A methionine, paired with a leucine on a short helix, gives this site its greasy character, while a neighbouring helix is rich in acidic side chains. The target is the archaeal small ribosomal subunit protein eS24, and the binder is a helical miniprotein of 82 residues.

Target sequence: MNVDIISEEENPMLHRTDIRFETVHDEATPSRLSVRDSLAAKLDKASEEVVVHELNTKFGMRKTIGYAKVYDSAGDALDVEQDHMLERNKIGDDDA

Starting binder: GFERVFARARRAKNKLRRLGADDSELRAIYKEMANLYDQWGFAYEEPGKVSDDELRSLRRDSRSTYRRGLRALERNRPLLNQ

Backbone model:
């Protein structure tokens, strides 16, 4: 899975960077967590610092456009993000 | 203004957590302020998609949360001034 950064927009007040990206995939549409992990690796960030908000795959295409919020720390993500978004991205005290 | 109280709330909640004190009030207020800041960003980027009623509510909630933030900082001042 290739992840390409389309734009980055810093938000110092929220201690994060807002990122638009695209990914090209040869198989089925990738999962939210697979995209999050690939994006984190590209950015040299911990997975808990990256929160994927939007994923839009064009019908019949192997390209997905995404929107993510990349925090300075996992704590910043926990402090800012709504609970449902943290759950969708598996961020928090999850020892399972 | 709002940004100054927002920054103070972040530092205050982090300090209370380090002290082992109850930071739940400031954490809740900080998350509310962050959400309002994001909503303002959306309103500026997509002005035609936010109704006048929604803008009015956003302004009201921002004032309320700002005042709650100041009160919470004042309530915790003894611990924050250690």
């Amino acid at each position: 899975m290739n992840v390409d950064i389309i734009s980055e927009e810093e938000n110092p007040m929220l201690h994060r960077t807002d990122i638009r990206f695209e990914t090209v995939h040869d198989e089925a549409t990738p999962s939210r967590l697979s995209v999050r992990d690939s994006l984190a690796a590209k950015l040299d960030k911990a997975s808990e610092e990256v929160v994927v908000h939007e994923l839009n795959t064009k019908f019949g295409m192997r390209k997905t456009i995404g929107y993510a919020k990349v925090y300075d720390s996992a704590g910043d993500a926990l402090d800012v993000e709504q609970d449902h978004m943290l759950e969708r991205n598996k961020i928090g005290d999850d020892d399972a | 203004g709002f940004e100054r109280v927002f920054a103070r709330a972040r530092r205050a909640k982090n300090k209370l957590r380090r002290l082992g004190a109850d930071d739940s009030e400031l954490r809740a207020i900080y998350k509310e302020m962050a959400n309002l800041y994001d909503q303002w960003g959306f309103a500026y980027e997509e002005p035609g998609k936010v109704s006048d009623d929604e803008l009015r509510s956003l302004r009201r909630d921002s004032r309320s949360t700002y005042r709650r933030g100041l009160r919470a900082l004042e309530r915790n001042r003894p611990l924050l001034n250690q």

All structures and changes in binding here come from computation, not from observation. Each step mutates the incumbent, the best design so far, and is compared with it.

## Step 1: Arg10 and Arg27

What happens with lysine in place of the binder's Arg10 and asparagine in place of Arg27? Arg10 rests against the target's His15 and forms a salt bridge with Asp76; Arg27 grazes Asp79.

Result: The variant is predicted to bind more weakly. Lys10 hydrogen-bonds to His15 and the Met13 backbone but loses Asp76, which may be the cost. Asn27 finds no lasting partner, and the binder's Glu3 leaves Met13.

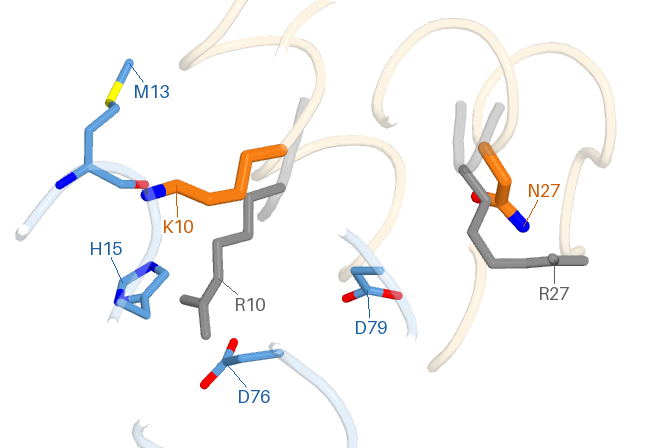
Lys10 and Asn27 near target Met13, His15, Asp76 and Asp79, with old side chains gray, new ones orange and target residues blue. These views use one predicted model apiece and draw its polar contacts as dashes; a bond that most other predictions lack is treated as absent in the text.

## Step 2: Glu3 and Ala34

How about glutamine in place of Glu3 and glutamate in place of Ala34? Glu3 lies against the target's Met13, and Ala34 against its Val80.

Result: Predicted binding is far weaker, with no reliable pose. A larger, charged group plausibly fits poorly against Val80, though neither mutation is tested alone.

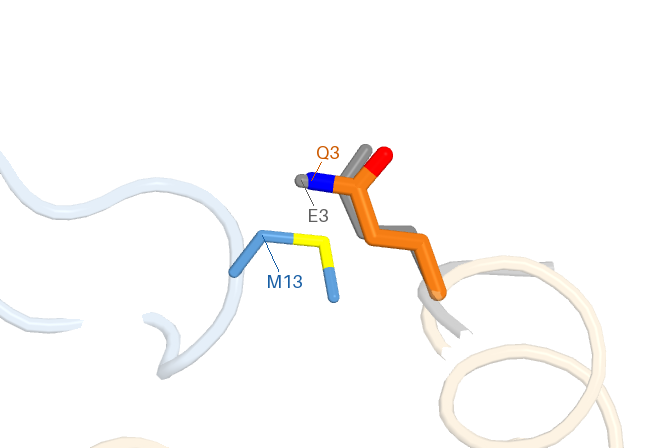
Gln3 by target Met13, laid onto the incumbent's pose.

## Step 3: Arg10 and Lys13

What does the binder make of glutamine in place of Arg10 and histidine in place of Lys13? The old residues form salt bridges with the target's Asp76 and Asp79, respectively.

Result: It is predicted to bind much more weakly, and its placement is uncertain. Losing positive charge opposite the acidic helix is a likely cause.

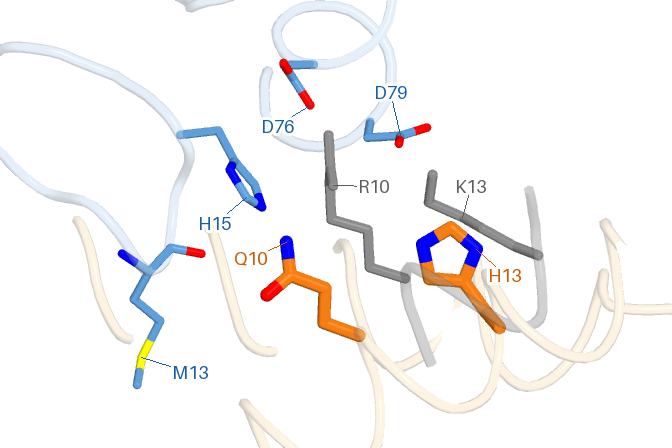
Gln10 and His13 with target Met13, His15, Asp76 and Asp79.

## Step 4: Glu3 and Tyr30

What follows from arginine in place of Glu3 and threonine in place of Tyr30? These positions touch the target's Met13 and Asp79, respectively.

Result: Much weaker binding is predicted, without a dependable pose. Threonine may be too short to replace the ring, but Arg3 could also contribute.

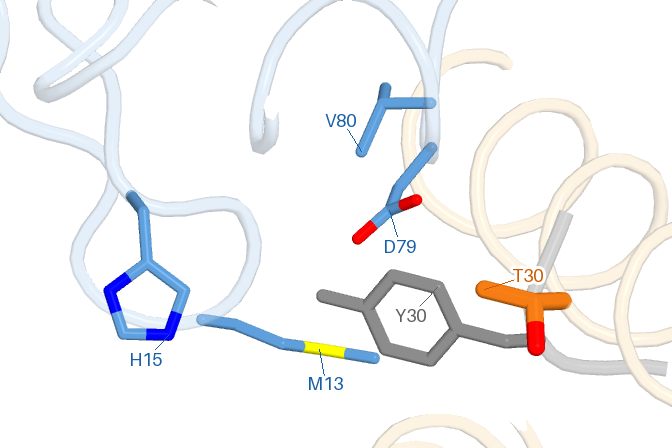
Thr30 with target Met13, His15, Asp79 and Val80.

## Step 5: Glu3 and Asn14

And valine in place of Glu3, with tyrosine in place of Asn14? Glu3 leans on the target's Met13, while Asn14 only brushes Asp79.

Result: Predicted binding is essentially unchanged, so the incumbent stays. Val3 keeps the Met13 contact, suggesting that it needs no charge. Tyr14 adds a hydrogen bond to Asp79, with no net benefit for the pair.

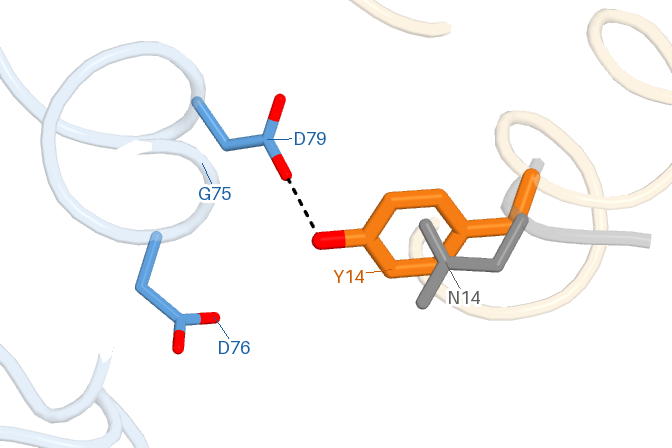
Tyr14 beside target Gly75, Asp76 and Asp79.

## Step 6: Arg10 and Tyr37

What comes of glutamine in place of Arg10 and phenylalanine in place of Tyr37? Arg10 meets the target's His15 and Asp76; Tyr37 covers Met13 and Leu14.

Result: This pair is predicted to bind more weakly, with no trustworthy pose. The missing charge, the missing hydroxyl or both could be responsible.

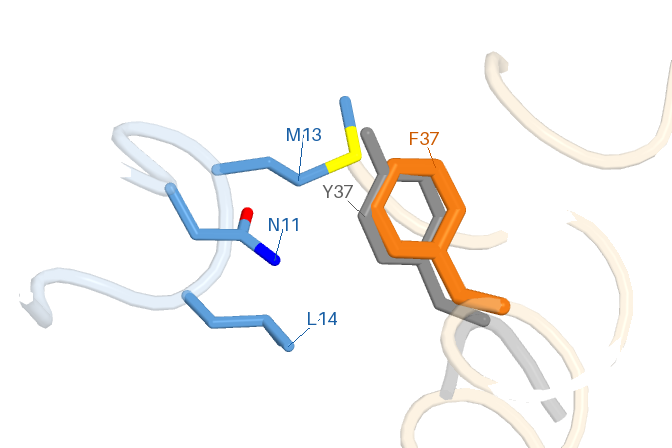
Phe37 with target Asn11, Met13 and Leu14.

## Step 7: Arg27 and Lys31

What about leucine in place of Arg27 and alanine in place of Lys31? Arg27 skims the target's Asp79. Lys31 lies along residues 79 to 81, hydrogen-bonds to the backbone of Leu78 and Glu81, and forms a salt bridge with Asp83.

Result: The prediction is far weaker binding and no settled pose. Alanine cannot supply lysine's polar network, which makes it the likelier cause.

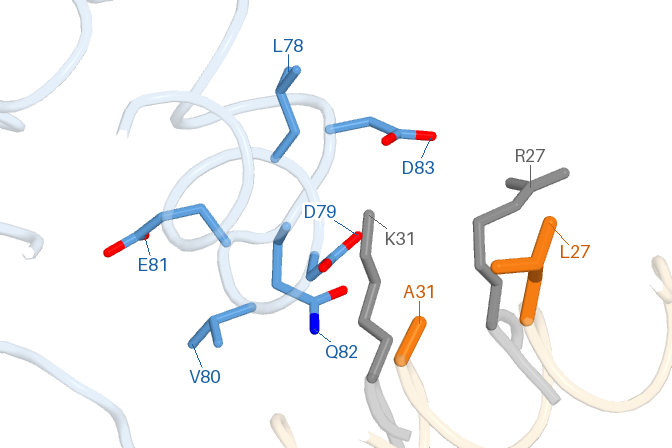
Leu27 and Ala31 laid onto the incumbent's pose, near target Leu78 through Asp83.

## Step 8: Arg27 and Asp38

How does lysine in place of Arg27 fare alongside asparagine in place of Asp38? Arg27 hardly reaches the target's Asp79, whereas Asp38 forms salt bridges with Arg16 and Lys69.

Result: Weaker binding is predicted. Lys27 holds no steady contact, and Asn38 keeps only a hydrogen bond to Arg16. This basic patch probably prefers a negative charge.

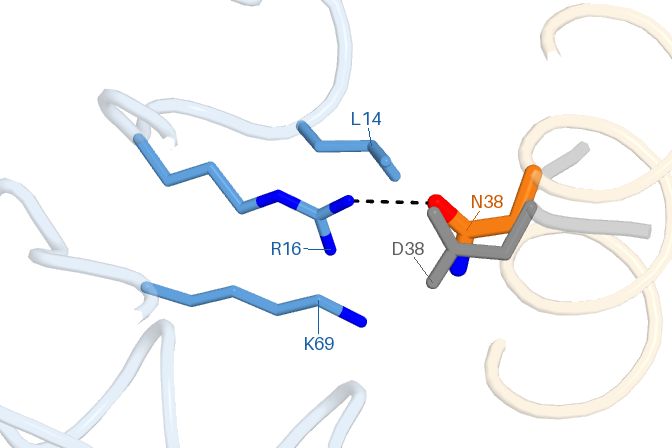
Asn38 with target Leu14, Arg16 and Lys69.

## Step 9: Arg10 and Asn35

What changes with tyrosine in place of Arg10 and serine in place of Asn35? Arg10 engages the target's His15 and Asp76, and Asn35 grazes Gln82.

Result: The variant is predicted to bind more tightly and becomes the incumbent. Tyr10 lies against both His15 and Asp76 and hydrogen-bonds to the latter; Ser35 has no steady partner. The binder's Arg27 now settles on Asp79, and Tyr30 on Val80. A ring with a hydroxyl seems to suit position 10 even without charge, though serine's share is unknown.

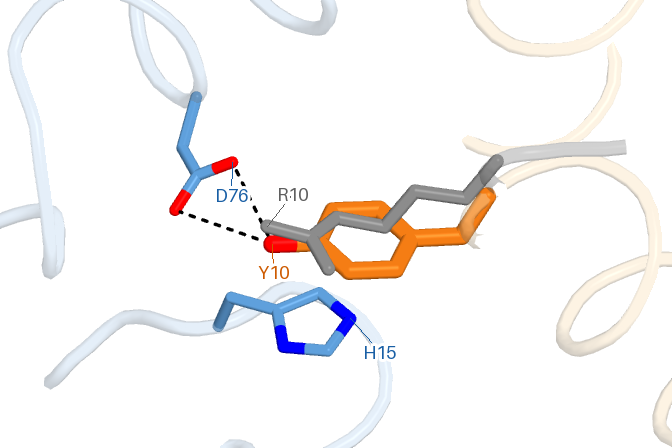
Tyr10 with target His15 and Asp76.

## Step 10: Asp38 and Tyr44

What of glutamate in place of Asp38 and arginine in place of Tyr44? Asp38 pairs with the target's Arg16 and Lys69; Tyr44 has no regular contact.

Result: Tighter binding is predicted, and both mutations carry forward. Glu38 keeps the salt bridges and also touches Leu14, presumably thanks to its extra methylene. Arg44 makes no steady contact, though an indirect effect is possible.

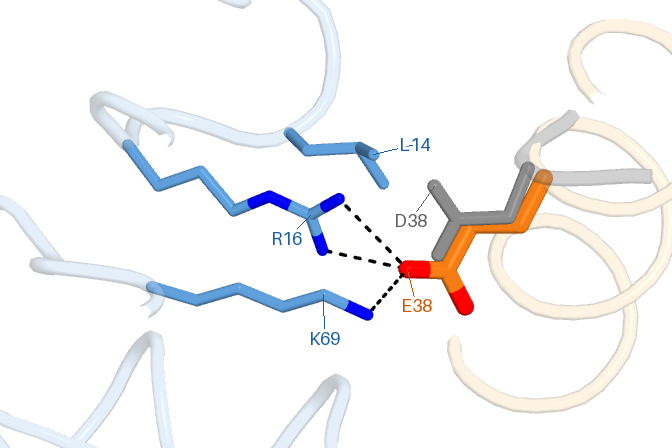
Glu38 with target Leu14, Arg16 and Lys69.

## Step 11: Gly1 and Phe2

What is the effect of serine in place of Gly1 and methionine in place of Phe2? Neither old residue stays in touch with the target.

Result: This design is predicted to bind more tightly and takes over as incumbent. Neither new residue engages the target, and the binder's Tyr30 loses Val80, so the contacts do not explain the gain.

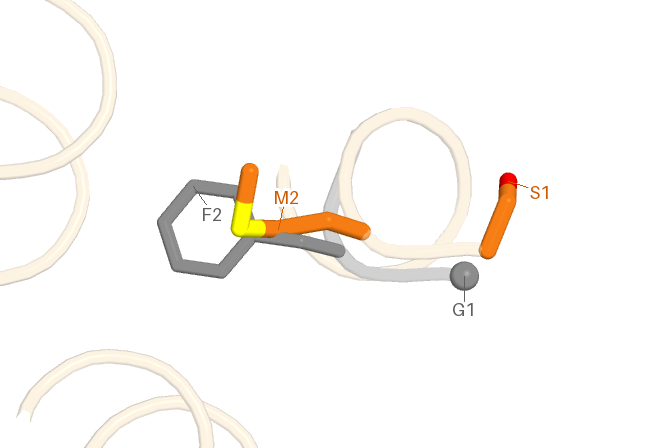
Ser1 and Met2, with no target residue close enough to draw.

## Step 12: Phe6 and Gly41

Where does leucine in place of Phe6 lead, together with proline in place of Gly41? Phe6 spans the target's Met13 and Leu14; Gly41, in the binder's second helix, has no steady contact.

Result: Binding is predicted to be far weaker. Leu6 reaches only Met13 and Pro41 gains no partner, although Tyr30 regains Val80. Lost cover on Leu14 may matter, as may proline's tendency to disrupt helices.

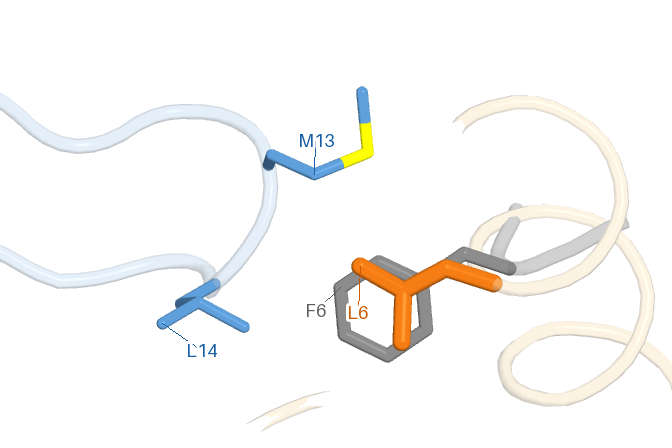
Leu6 with target Met13 and Leu14.

## Step 13: Ala34 and Tyr37

What if there is methionine in place of Ala34 and threonine in place of Tyr37? Ala34 sits against the target's Val80, and Tyr37 against Met13 and Leu14.

Result: The variant is predicted to bind much more weakly, and no convincing pose emerges. Methionine may crowd Val80, while threonine may leave the greasy patch uncovered.

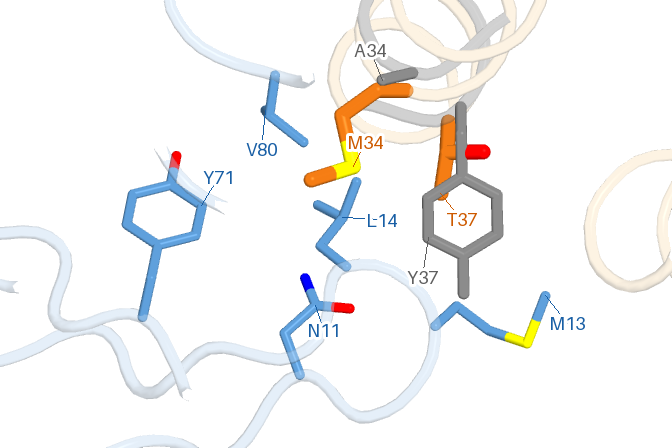
Met34 and Thr37 laid onto the incumbent's pose, near target Asn11, Met13, Leu14, Tyr71 and Val80.

## Step 14: Glu3 and Tyr10

What do valine in place of Glu3 and isoleucine in place of Tyr10 bring? Glu3 touches the target's Met13; Tyr10 contacts His15 and hydrogen-bonds to Asp76.

Result: Far weaker binding is predicted, with an uncertain pose. Since Val3 appeared tolerated in step 5, suspicion falls on isoleucine, which offers Asp76 no polar group.

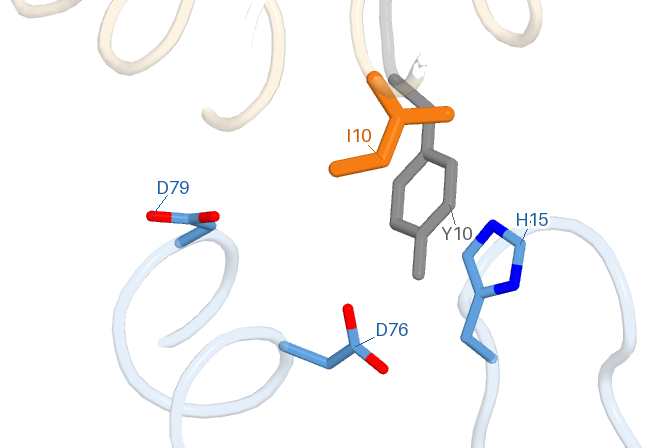
Ile10 laid onto the incumbent's pose, near target His15, Asp76 and Asp79.

## Step 15: Lys13 and Tyr37

How do asparagine in place of Lys13 and asparagine in place of Tyr37 fare? Lys13 pairs with the target's Asp79, and Tyr37 rests on Met13 and Leu14.

Result: Predicted binding weakens greatly, leaving no reliable pose. Short, neutral amides probably replace neither the charge nor the ring.

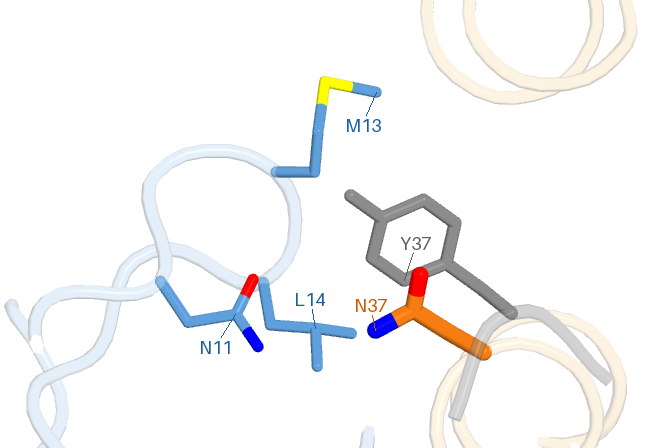
Asn37 laid onto the incumbent's pose, near target Asn11, Met13 and Leu14.

## Step 16: Glu3 and Tyr37

What happens with tyrosine in place of Glu3 and phenylalanine in place of Tyr37? Both old residues touch the target's Met13, and Tyr37 also meets Leu14.

Result: The pair is predicted to bind more weakly. Phe37 keeps its packing, but Tyr3 only skims Met13. That loosened contact may be the cause; the contacts reveal no role for the lost hydroxyl.

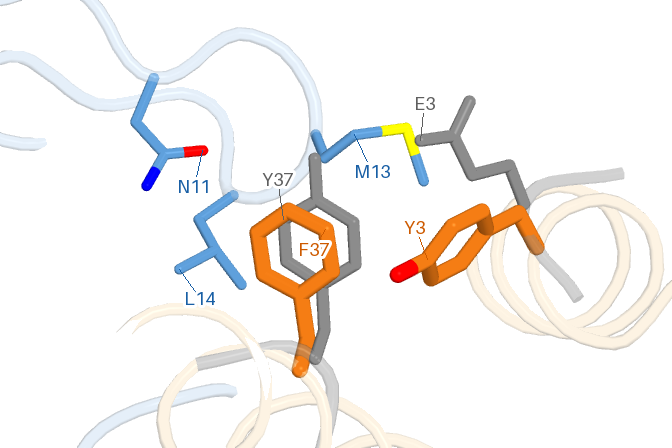
Tyr3 and Phe37 with target Asn11, Met13 and Leu14.

## What the target wants

The best design comes from step 11 and carries Ser1, Met2, Tyr10, Ser35, Glu38 and Arg44. It is predicted to bind far more tightly than the start, with a confidently modelled interface.

Final binder: SMERVFARAYRAKNKLRRLGADDSELRAIYKEMASLYEQWGFAREEPGKVSDDELRSLRRDSRSTYRRGLRALERNRPLLNQ

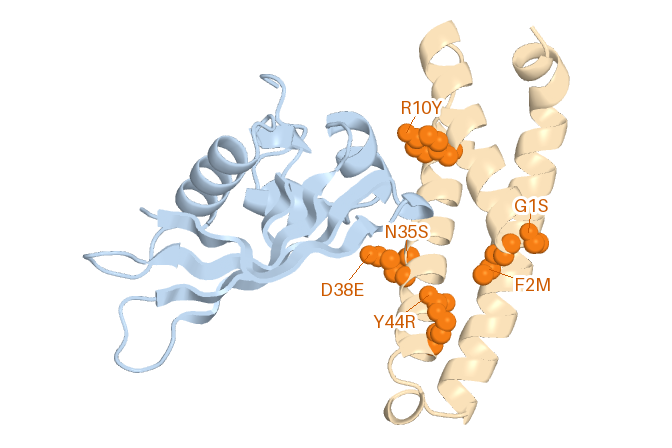
The final complex, target pale blue and binder pale orange, with side chains that differ from the start as orange spheres.

The predictions favor aromatic rings at binder positions 6 and 37 over the target's Met13 and Leu14, with glutamate or perhaps valine at position 3, and a small alanine at 34 against Val80. Along the acidic helix they favor Tyr10 for Asp76 and nearby His15, Lys13, Arg27 and Tyr30 around Asp79, and Lys31 for Asp83 and the adjacent backbone. The target's Arg16 and Lys69 appear best served by glutamate at binder position 38.

Because mutations come in pairs, each assignment is an inference. Still, the predictions argue against shrinking the rings, enlarging Ala34, neutralizing positions 13, 31 or 38, and putting proline into the second helix.